# Changing a minibinder against a nuclear transport factor 2 family protein

The target is a nuclear transport factor 2 family protein from Bacteroidota.

Target sequence: MKSILSITILAFTFFLSCSPATENVEKNEARANVETPVSEEEKAINQLVADAYKALNFKTGTQPDYEAIKALFTAKATLVNMGGESPEFSFIDDFIAGFKAAIDAGELTSVREWELGGETESFGKIGHRISASNAIFNENEEAAEKNVNSFQVVKVDGKWLINSIVWDVESEGMPIPVQYLTKQ

Starting binder sequence: DENAELLSAFNAAIDAIEPILRKLVREAKERGLITPEEAQRLFRKIERAARRAMRMFRLFLESQ

Structure prediction before any mutation:
């Protein structure tokens, strides 16, 4: 239960007042002219990640489809929020329960998260995507934050599912590398 | 029911304070007292603190 609030807010206490590679044109001219095609497996993984962001999104006055969220994950998928003062670890069922509790309580009234870019690799039935996203909670556009989400995915019975998400938040001393901001 | 009323009142209080704090940060930025990057950090801290306060109060009520 405690770990789930971190999906909405990554910072801590109420008392926190005053007191967060690619282009090689000259060296690889032939490679720069021939971009590697995205495989069908990588397209499917990229779509799964896009579907995850979509499933978490909801507008003020509504709620997400919790079964649709769960359907994207393996039964014991893990989520790890590294963007707060301490790591928060959850299994998918606990994550969804806390997401629902925060929404039911009025703590979280909307989520708008979308991908900025990322990179996918796969081999056989495993894959991963580093995915940069922008997130706005409760329509608070001035508090928008950028995240890097590490998705570990597995293919089960012909269907890609999320087995793990680990994420951190962009901060002043830790900008998101440009390669994660490019759609691929 | 009683817990729900207390939670609702607490969350309403946080929702009332949060825009006031954001307005002060915005004014400081517009007057050049803080940079846009500093204002962005403060907006995020205000939101995170508000959500954490709401979460902690809810969890406290649930432990009763």
């Amino acid at each position: 239960m405690k770990s789930i609030l971190s999906i909405t807010i990554l910072a801590f206490t109420f008392f926190l007042s005053c007191s967060p590679a690619t282009e090689n044109v000259e060296k690889n001219e032939a490679r720069a002219n021939v971009e590697t095609p995205v495989s069908e497996e990588e397209k499917a993984i990229n779509q799964l990640v896009a579907d995850a962001y979509k499933a978490l999104n909801f507008k003020t006055g509504t709620q997400p489809d919790y079964e649709a969220i769960k359907a994207l994950f393996t039964a014991k998928a893990t989520l790890v929020n590294m963007g707060g003062e301490s790591p928060e670890f959850s299994f998918i069922d606990d994550f969804i329960a806390g997401f629902k509790a925060a929404i039911d309580a009025g703590e979280l009234t909307s989520v708008r998260e979308w991908e900025l870019g990322g990179e996918t690799e796969s081999f056989g039935k495993i894959g991963h995507r580093i995915s940069a996203s922008n997130a706005i909670f409760n329509e608070n556009e001035e508090a928008a934050e950028k995240n890097v989400n590490s998705f570990q995915v597995v293919k089960v019975d012909g269907k890609w599912l999320i087995n793990s998400i680990v994420w951190d938040v962009e901060s002043e001393g830790m900008p998101i590398p440009v390669q994660y901001l490019t759609k691929q | 029911d009683e817990n729900a009323e207390l939670l609702s009142a607490f969350n309403a209080a946080i929702d009332a304070i949060e825009p006031i704090l954001r307005k002060l940060v915005r004014e400081a930025k517009e007057r050049g007292l803080i940079t846009p990057e500093e204002a962005q950090r403060l907006f995020r801290k205000i939101e995170r603190a508000a959500r954490r306060a709401m979460r902690m109060f809810r969890l406290f009520l649930e432990s009763q």

All structures and binding effects here are computational predictions; none was measured experimentally.

## Trial 1: Arg26Glu/Ala49Tyr

The binder's Arg26Glu/Ala49Tyr variant is predicted to bind far less avidly than the starting design, which remains the running best. Arg26, on the binder's first helix, forms a salt bridge with Glu142 in a target loop, while Ala49, on the second helix, has no lasting contact. The variant cannot be placed on the target with confidence. Repulsion between two glutamates is a plausible cause, though the bulky tyrosine may contribute.

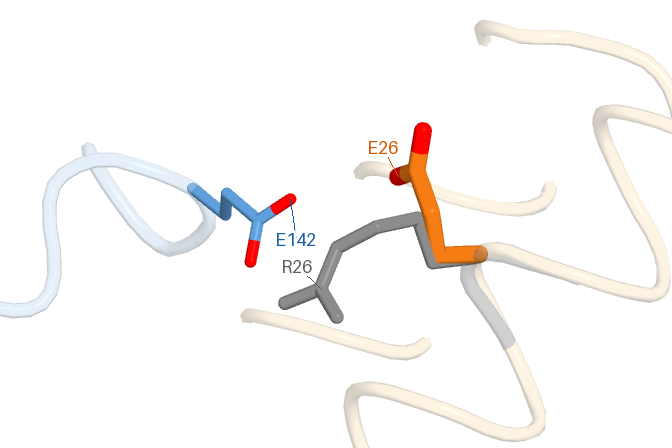
Arg26Glu near target Glu142, overlaid on the earlier pose, with the old side chain gray, the new one orange and target residues blue. These views use one predicted model apiece and draw its polar contacts as dashes; only those that persist from model to model count as bonds in the text.

## Trial 2: Arg51Tyr/Arg55Met/Leu59Phe

Arg51Tyr/Arg55Met/Leu59Phe is predicted to be unfavorable for binding and is dropped. On the second helix, Arg55 pairs with target Glu88 and rests against target Glu107, which Arg51 only grazes. Leu59 makes no steady contact. The variant's placement is uncertain, but removing positive charge beside these glutamates may explain the loss.

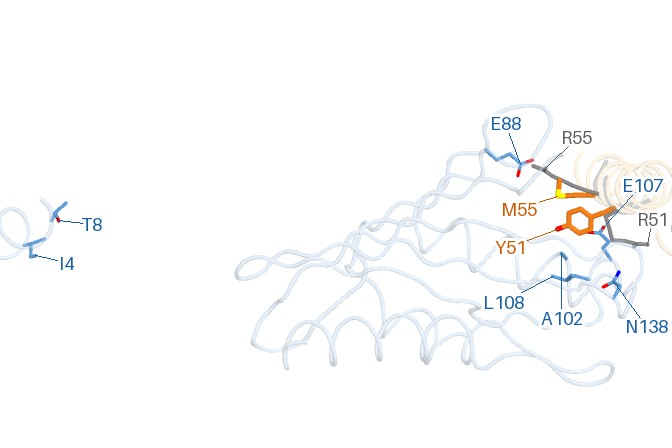
Arg55Met and Arg51Tyr, with target residues including Glu88, Ala102 and Glu107.

## Trial 3: Glu27Gln/Met54Gln/Leu59Gln

Our model suggests that Glu27Gln/Met54Gln/Leu59Gln greatly hinders recognition of the target, so the starting design stays. Of the original residues, only Met54 consistently touches the target, lying against Glu107. No reliable pose emerges for the variant, and the contacts do not explain so large a drop.

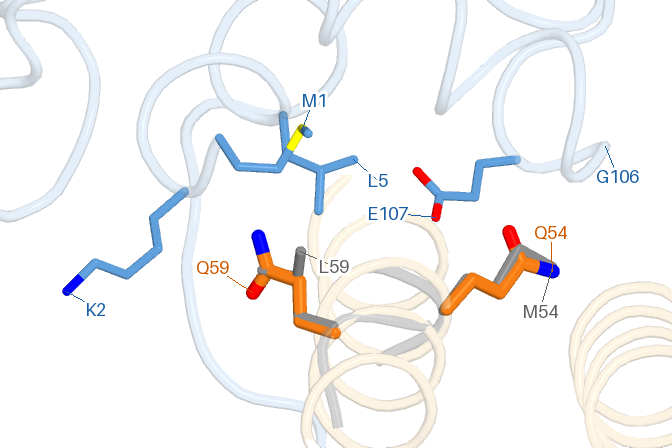
Met54Gln and Leu59Gln overlaid on the earlier pose, with target residues including Leu5, Gly106 and Glu107.

## Trial 4: Glu47Asp

Glu47Asp is predicted to enhance affinity, and this variant becomes the running best. Midway along the second helix, Glu47 lies against target Phe137 and Ala143. Aspartate, one methylene shorter, keeps the Ala143 contact and hydrogen-bonds to target Asn140 as the binder shifts. The charge is unchanged, so the gain may come from the new bond or from a shorter side chain fitting better against the loop.

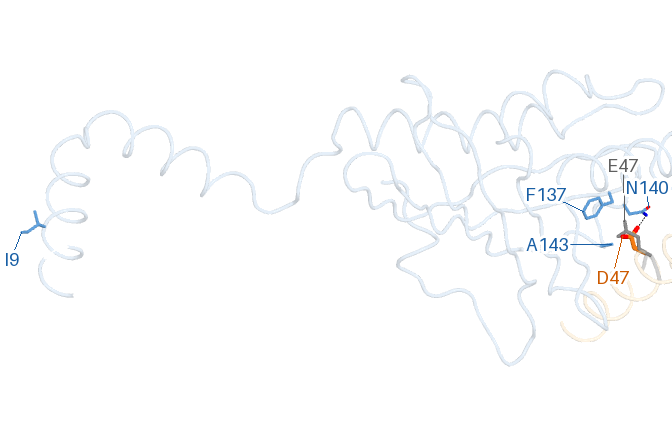
Glu47Asp, with target residues including Phe137, Asn140 and Ala143.

## Trial 5: Arg44Ile/Arg55Lys

All told, the Arg44Ile/Arg55Lys variant is expected to bind more weakly than the running best and is set aside. Arg44, on the second helix, lies along target Ala143 and Glu145 and hydrogen-bonds to the backbone of Ala144. In the shifted pose, isoleucine keeps only the Ala143 contact. Lys55 preserves the positive charge but merely brushes target Glu88 and Glu107, losing the salt bridge. Either shortened side chain could be responsible.

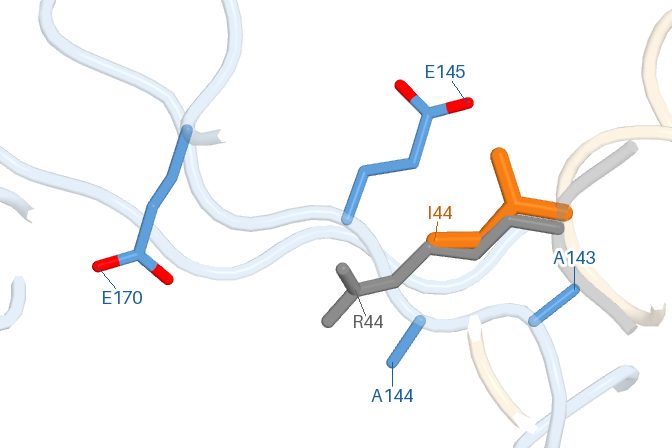
Arg44Ile, with target Ala143, Ala144, Glu145 and Glu170.

## Trial 6: Arg58Met

Owing to Arg58Met, the modelled complex weakens sharply, and the change is discarded. Near the end of the second helix, Arg58 rests on Ala101 in a target helix and forms a salt bridge with target Glu107. With methionine, the binder has no dependable placement. This single change shows that the position matters. Methionine can mimic arginine's nonpolar stem but not its charged tip, so the salt bridge is probably the critical loss.

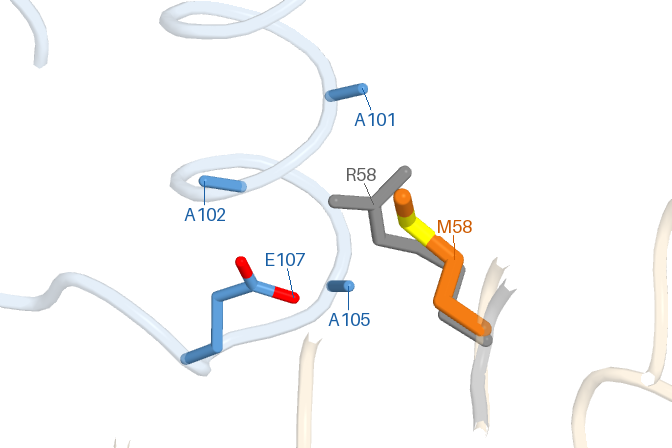
Arg58Met overlaid on the earlier pose, with target Ala101, Ala102, Ala105 and Glu107.

## Trial 7: Asp47Ala/Arg52Ala

The Asp47Ala/Arg52Ala variant is predicted to bind more avidly than the running best, and both changes are carried forward. Ala47 gives up the hydrogen bond to target Asn140 and only lightly touches that residue and Ala143. Ala52 loses arginine's faint contact with target Glu85.

The hydrogen bond gained in trial 4 is therefore dispensable. A small, uncharged residue at 47 may simply sit better against this acidic loop, and alanine also favors a helix more than aspartate does. The two changes' contributions cannot be separated.

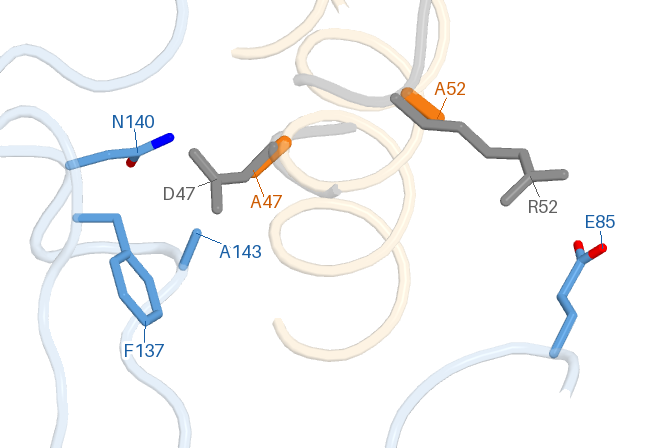
Asp47Ala and Arg52Ala, with target Glu85, Phe137, Asn140 and Ala143.

## Trial 8: Gln40Leu

Gln40Leu is predicted to be roughly neutral for binding and is not kept. Early in the second helix, glutamine and leucine alike just skim target Glu142 and Ala144. The binder shifts, so that its Leu7 meets target Ala105 and its Arg22 pairs with target Glu142, while its Arg41 leaves target Glu172. These gains and losses may offset one another.

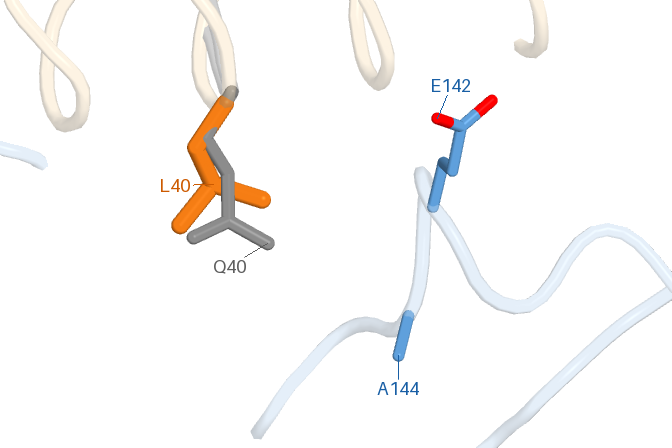
Gln40Leu, with target Glu142 and Ala144.

## Trial 9: Asn11Trp

Our model suggests that Asn11Trp severely hinders recognition of the target, so asparagine stays. Asn11, on the first helix, hydrogen-bonds to the backbone of target Ala105. Tryptophan instead leans on target Glu107, the pose moves, and binder Arg41 loses touch with target Glu172. A compact polar side chain seems to suit this spot, where a large ring forfeits the bond and may push the binder out of register.

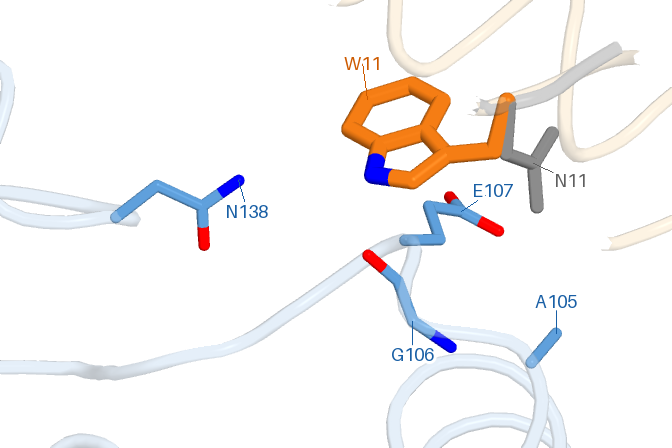
Asn11Trp, with target Ala105, Gly106, Glu107 and Asn138.

## Trial 10: Gln40Trp

Gln40Trp is computed to be about affinity-neutral, leaving the running best unchanged. Tryptophan replaces glutamine's glancing contacts with a hydrogen bond to the backbone of target Ala144. Meanwhile, binder Arg44 switches its own backbone bond from Ala144 to target Glu170. Together with trial 8, this suggests that position 40 has room for quite different side chains, and that a new hydrogen bond need not bring a net gain.

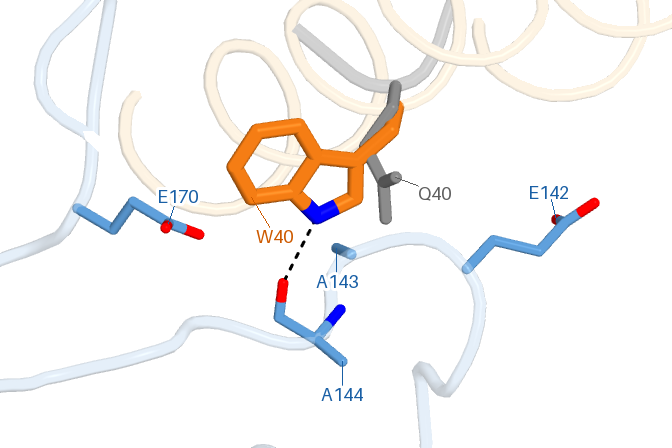
Gln40Trp, with target Glu142, Ala143, Ala144 and Glu170.

## Trial 11: Arg44Phe/Met54His

All told, the Arg44Phe/Met54His variant is predicted to bind more weakly and is not adopted. The binder shifts, and Phe44 settles against target Glu145 and Val169, giving up arginine's contact with Ala143 and its bond to the Ala144 backbone. His54 touches target Glu107, as methionine does. Rigid rings may fit these sites less well than flexible chains, though neither change is tested alone.

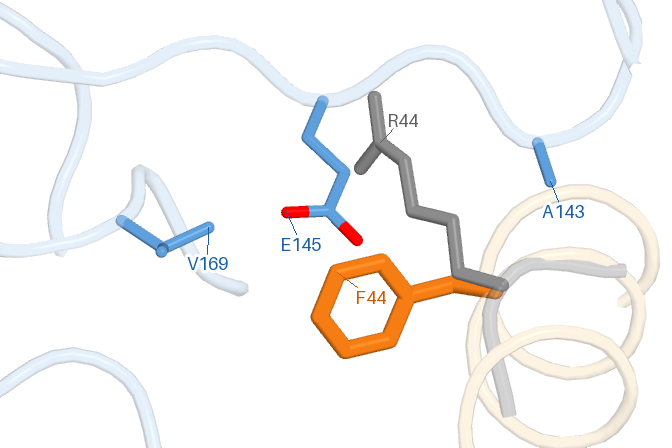
Arg44Phe, with the old binder overlaid on the new pose and target Ala143, Glu145 and Val169.

## Trial 12: Arg26Asn/Arg44Thr/Arg51Ala

With Arg26Asn/Arg44Thr/Arg51Ala, the predicted complex weakens greatly, and the running best stands. The changes remove Arg26's salt bridge to target Glu142, Arg44's hold on target Ala143 and Ala144, and the contact Arg51 now makes with target Phe137. No trustworthy pose results. Short, neutral replacements probably offer too little reach and too little attraction for this acidic surface.

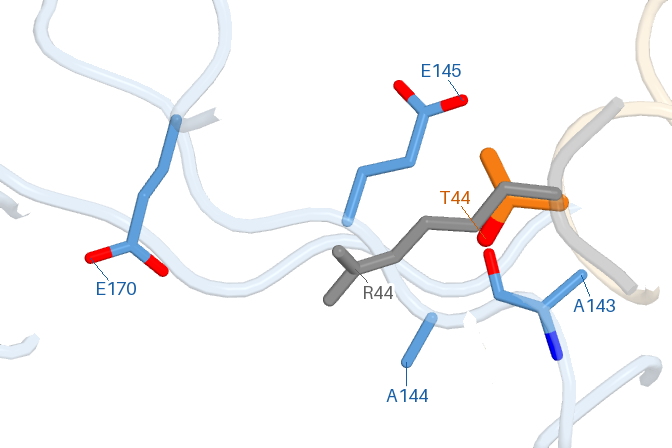
Arg44Thr overlaid on the earlier pose, with target Ala143, Ala144, Glu145 and Glu170.

## Trial 13: Arg44Met/Met54Asn/Arg55Lys

The Arg44Met/Met54Asn/Arg55Lys variant is expected to bind about as well as the running best and does not replace it. Met44 lies against target Glu145 and Val169, and binder Gln40 takes over the bond to the target's Ala144 backbone. Asn54 stays against target Glu107. Residue 55 trades its salt bridge to target Glu88 for a backbone hydrogen bond with Glu107. Arginine is thus not essential at 44 or 55, perhaps because other contacts compensate.

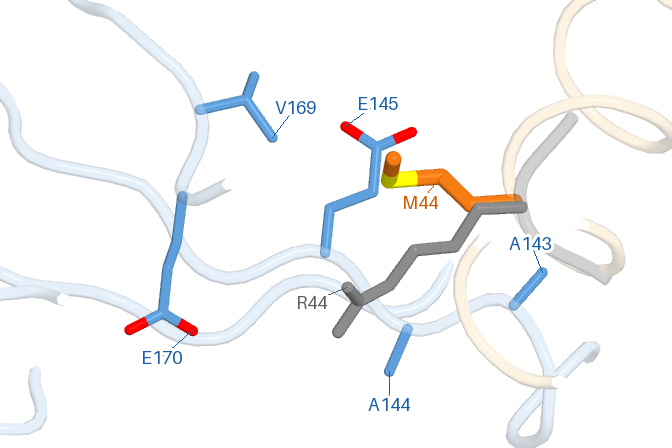
Arg44Met, with target Ala143, Ala144, Glu145, Val169 and Glu170.

## Trial 14: Phe43Leu/Arg48His/Arg58Glu

Phe43Leu/Arg48His/Arg58Glu is predicted to be highly unfavorable for binding and is dropped. On the second helix, Phe43 covers target Glu142 and Ala143, while Arg48 bonds to the backbone of target Gly83 and pairs with target Glu145. The variant cannot be positioned reliably. Glu58 would put a negative charge beside target Glu107, and given trial 6, losing Arg58 could suffice. This trial therefore says little about Leu43 or His48.

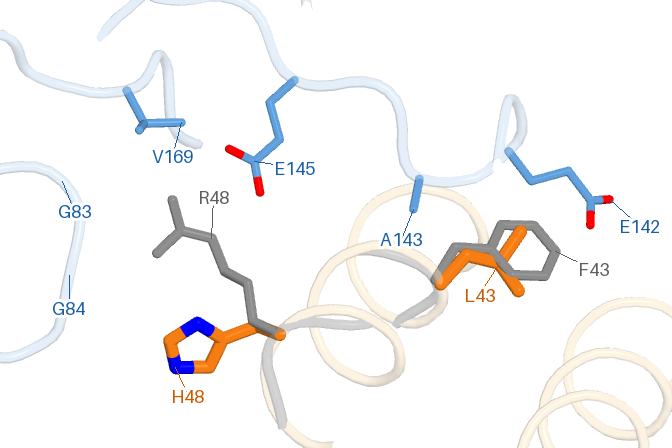
Arg48His and Phe43Leu overlaid on the earlier pose, with target residues including Gly83, Glu142, Ala143 and Glu145.

## Trial 15: Ala47Ile/Met54Tyr

Our model suggests that Ala47Ile/Met54Tyr strongly hinders recognition of the target, so neither change is kept. Ala47 sits lightly against target Asn140 and Ala143, and Met54 against target Glu107. Both replacements add bulk, and the variant's pose is left unresolved. Crowding at either site is plausible, and would agree with the earlier gains from shrinking residue 47 and the loss accompanying a ring at 54.

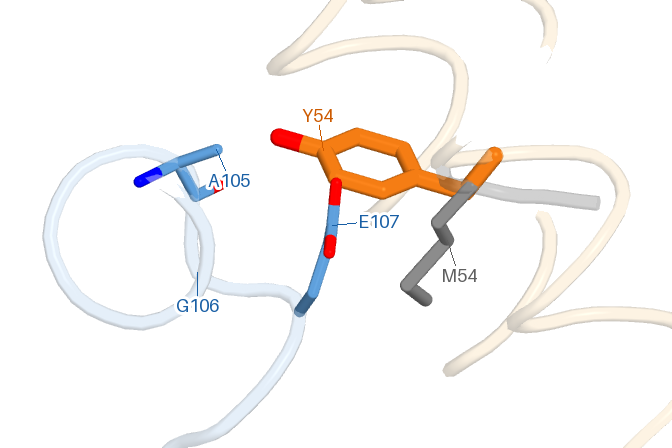
Met54Tyr overlaid on the earlier pose, with target Ala105, Gly106 and Glu107.

## Trial 16: Arg22Leu/Phe43Lys/Arg48Leu

Arg22Leu/Phe43Lys/Arg48Leu is predicted to reduce affinity greatly and is discarded. Arg22, on the first helix, only grazes target Asn140 and Glu142, so the likelier costs lie elsewhere. Lys43 lacks the flat ring that covers target Glu142 and Ala143, and Leu48 can reproduce neither of arginine's polar links to target Gly83 and Glu145. With no credible pose for the variant, these remain inferences.

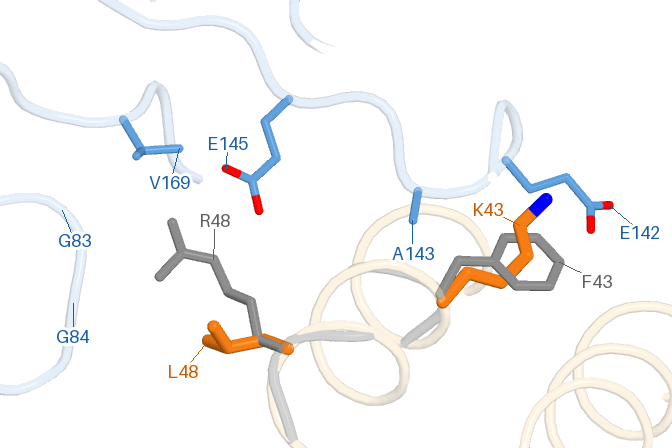
Arg48Leu and Phe43Lys overlaid on the earlier pose, with target residues including Gly83, Glu142, Ala143 and Glu145.

## Trial 17: Gln40Leu/Arg51Tyr/Arg55Glu

All told, the Gln40Leu/Arg51Tyr/Arg55Glu variant is expected to bind much more weakly, and the running best stays. No convincing placement is found. Gln40Leu is roughly neutral alone, which points to the other changes. Glu55 would turn the salt bridge with target Glu88 into a repulsion, while Tyr51 replaces the arginine resting on target Phe137. As in trial 2, tyrosine's effect is entangled with the loss of positive charge at 55.

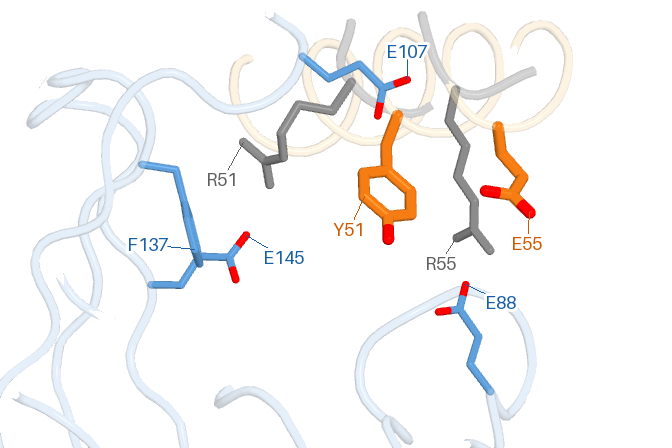
Arg51Tyr and Arg55Glu overlaid on the earlier pose, with target Glu88, Glu107, Phe137 and Glu145.

## Trial 18: Gln40Lys/Arg51Phe/Met54Lys

Owing to Gln40Lys/Arg51Phe/Met54Lys, the modelled complex strengthens, and this variant becomes the running best. The pose shifts, and Lys40 hydrogen-bonds to the backbone of target Ala144, which glutamine only skims. Residue 51 leaves target Phe137 to lay its new ring against target Ala102 and Glu107. Lys54 keeps methionine's contact with Glu107 and brings an opposite charge nearby. Nonpolar packing and charge complementarity may both help, but no single change can be credited.

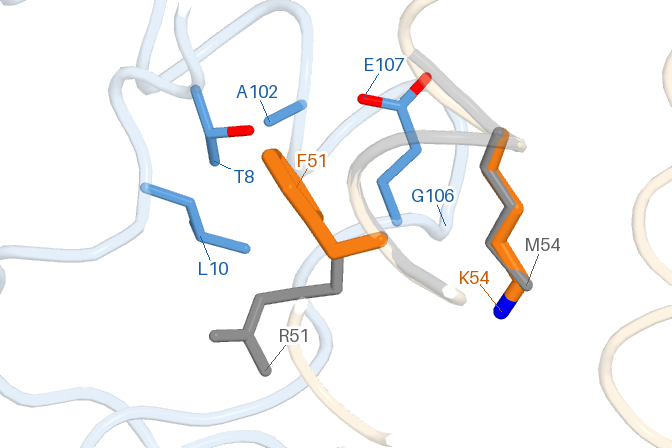
Arg51Phe and Met54Lys, with the old binder overlaid on the new pose and target residues including Ala102, Gly106 and Glu107.

## The best design

The design from trial 18 is the best overall, with a confidently modelled interface and far better predicted binding than the start. Relative to the starting binder, it carries Gln40Lys/Glu47Ala/Arg51Phe/Arg52Ala/Met54Lys.

Final binder sequence: DENAELLSAFNAAIDAIEPILRKLVREAKERGLITPEEAKRLFRKIARAAFAAKRMFRLFLESQ

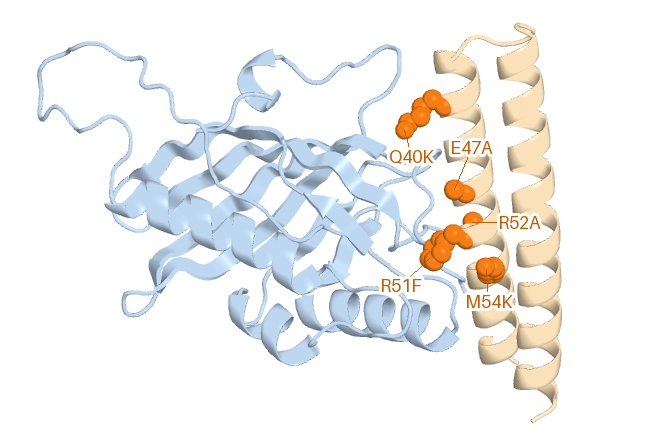
The whole final complex, with the target pale blue, the binder pale orange and side chains that differ from the start as orange spheres.

## What this target wants from a binder

The predictions favor long, positively charged side chains facing the target's glutamates. Binder Arg58, paired with target Glu107, has the most direct support. The final design also pairs binder Arg22 and Arg26 with target Glu142, Arg41 with Glu172, Arg48 with Glu145, and Arg55 with Glu88, although none of these arginines is changed alone.

The target's backbone offers further anchors: Ala105 for a compact polar residue such as binder Asn11, Gly83 for binder Arg48, and Ala144 for binder Arg44 and Lys40. Position 40 is tolerant, and 44 can accept flexible methionine in combination with other changes.

The favored design also packs binder Phe43 against target Glu142 and Ala143, and binder Phe51 against target Ala102 and Glu107. It has a small residue at 47 and a flexible one at 54, where lysine appears in the best combination.

The predictions argue against tryptophan at binder position 11 and against removing the charge at 58. More tentatively, because the evidence comes from combined changes, they disfavor acidic residues at 26, 55 or 58, replacing Phe43 and Arg48 together, β-branched or aromatic residues at 44, extra bulk at 47, and rings at 54.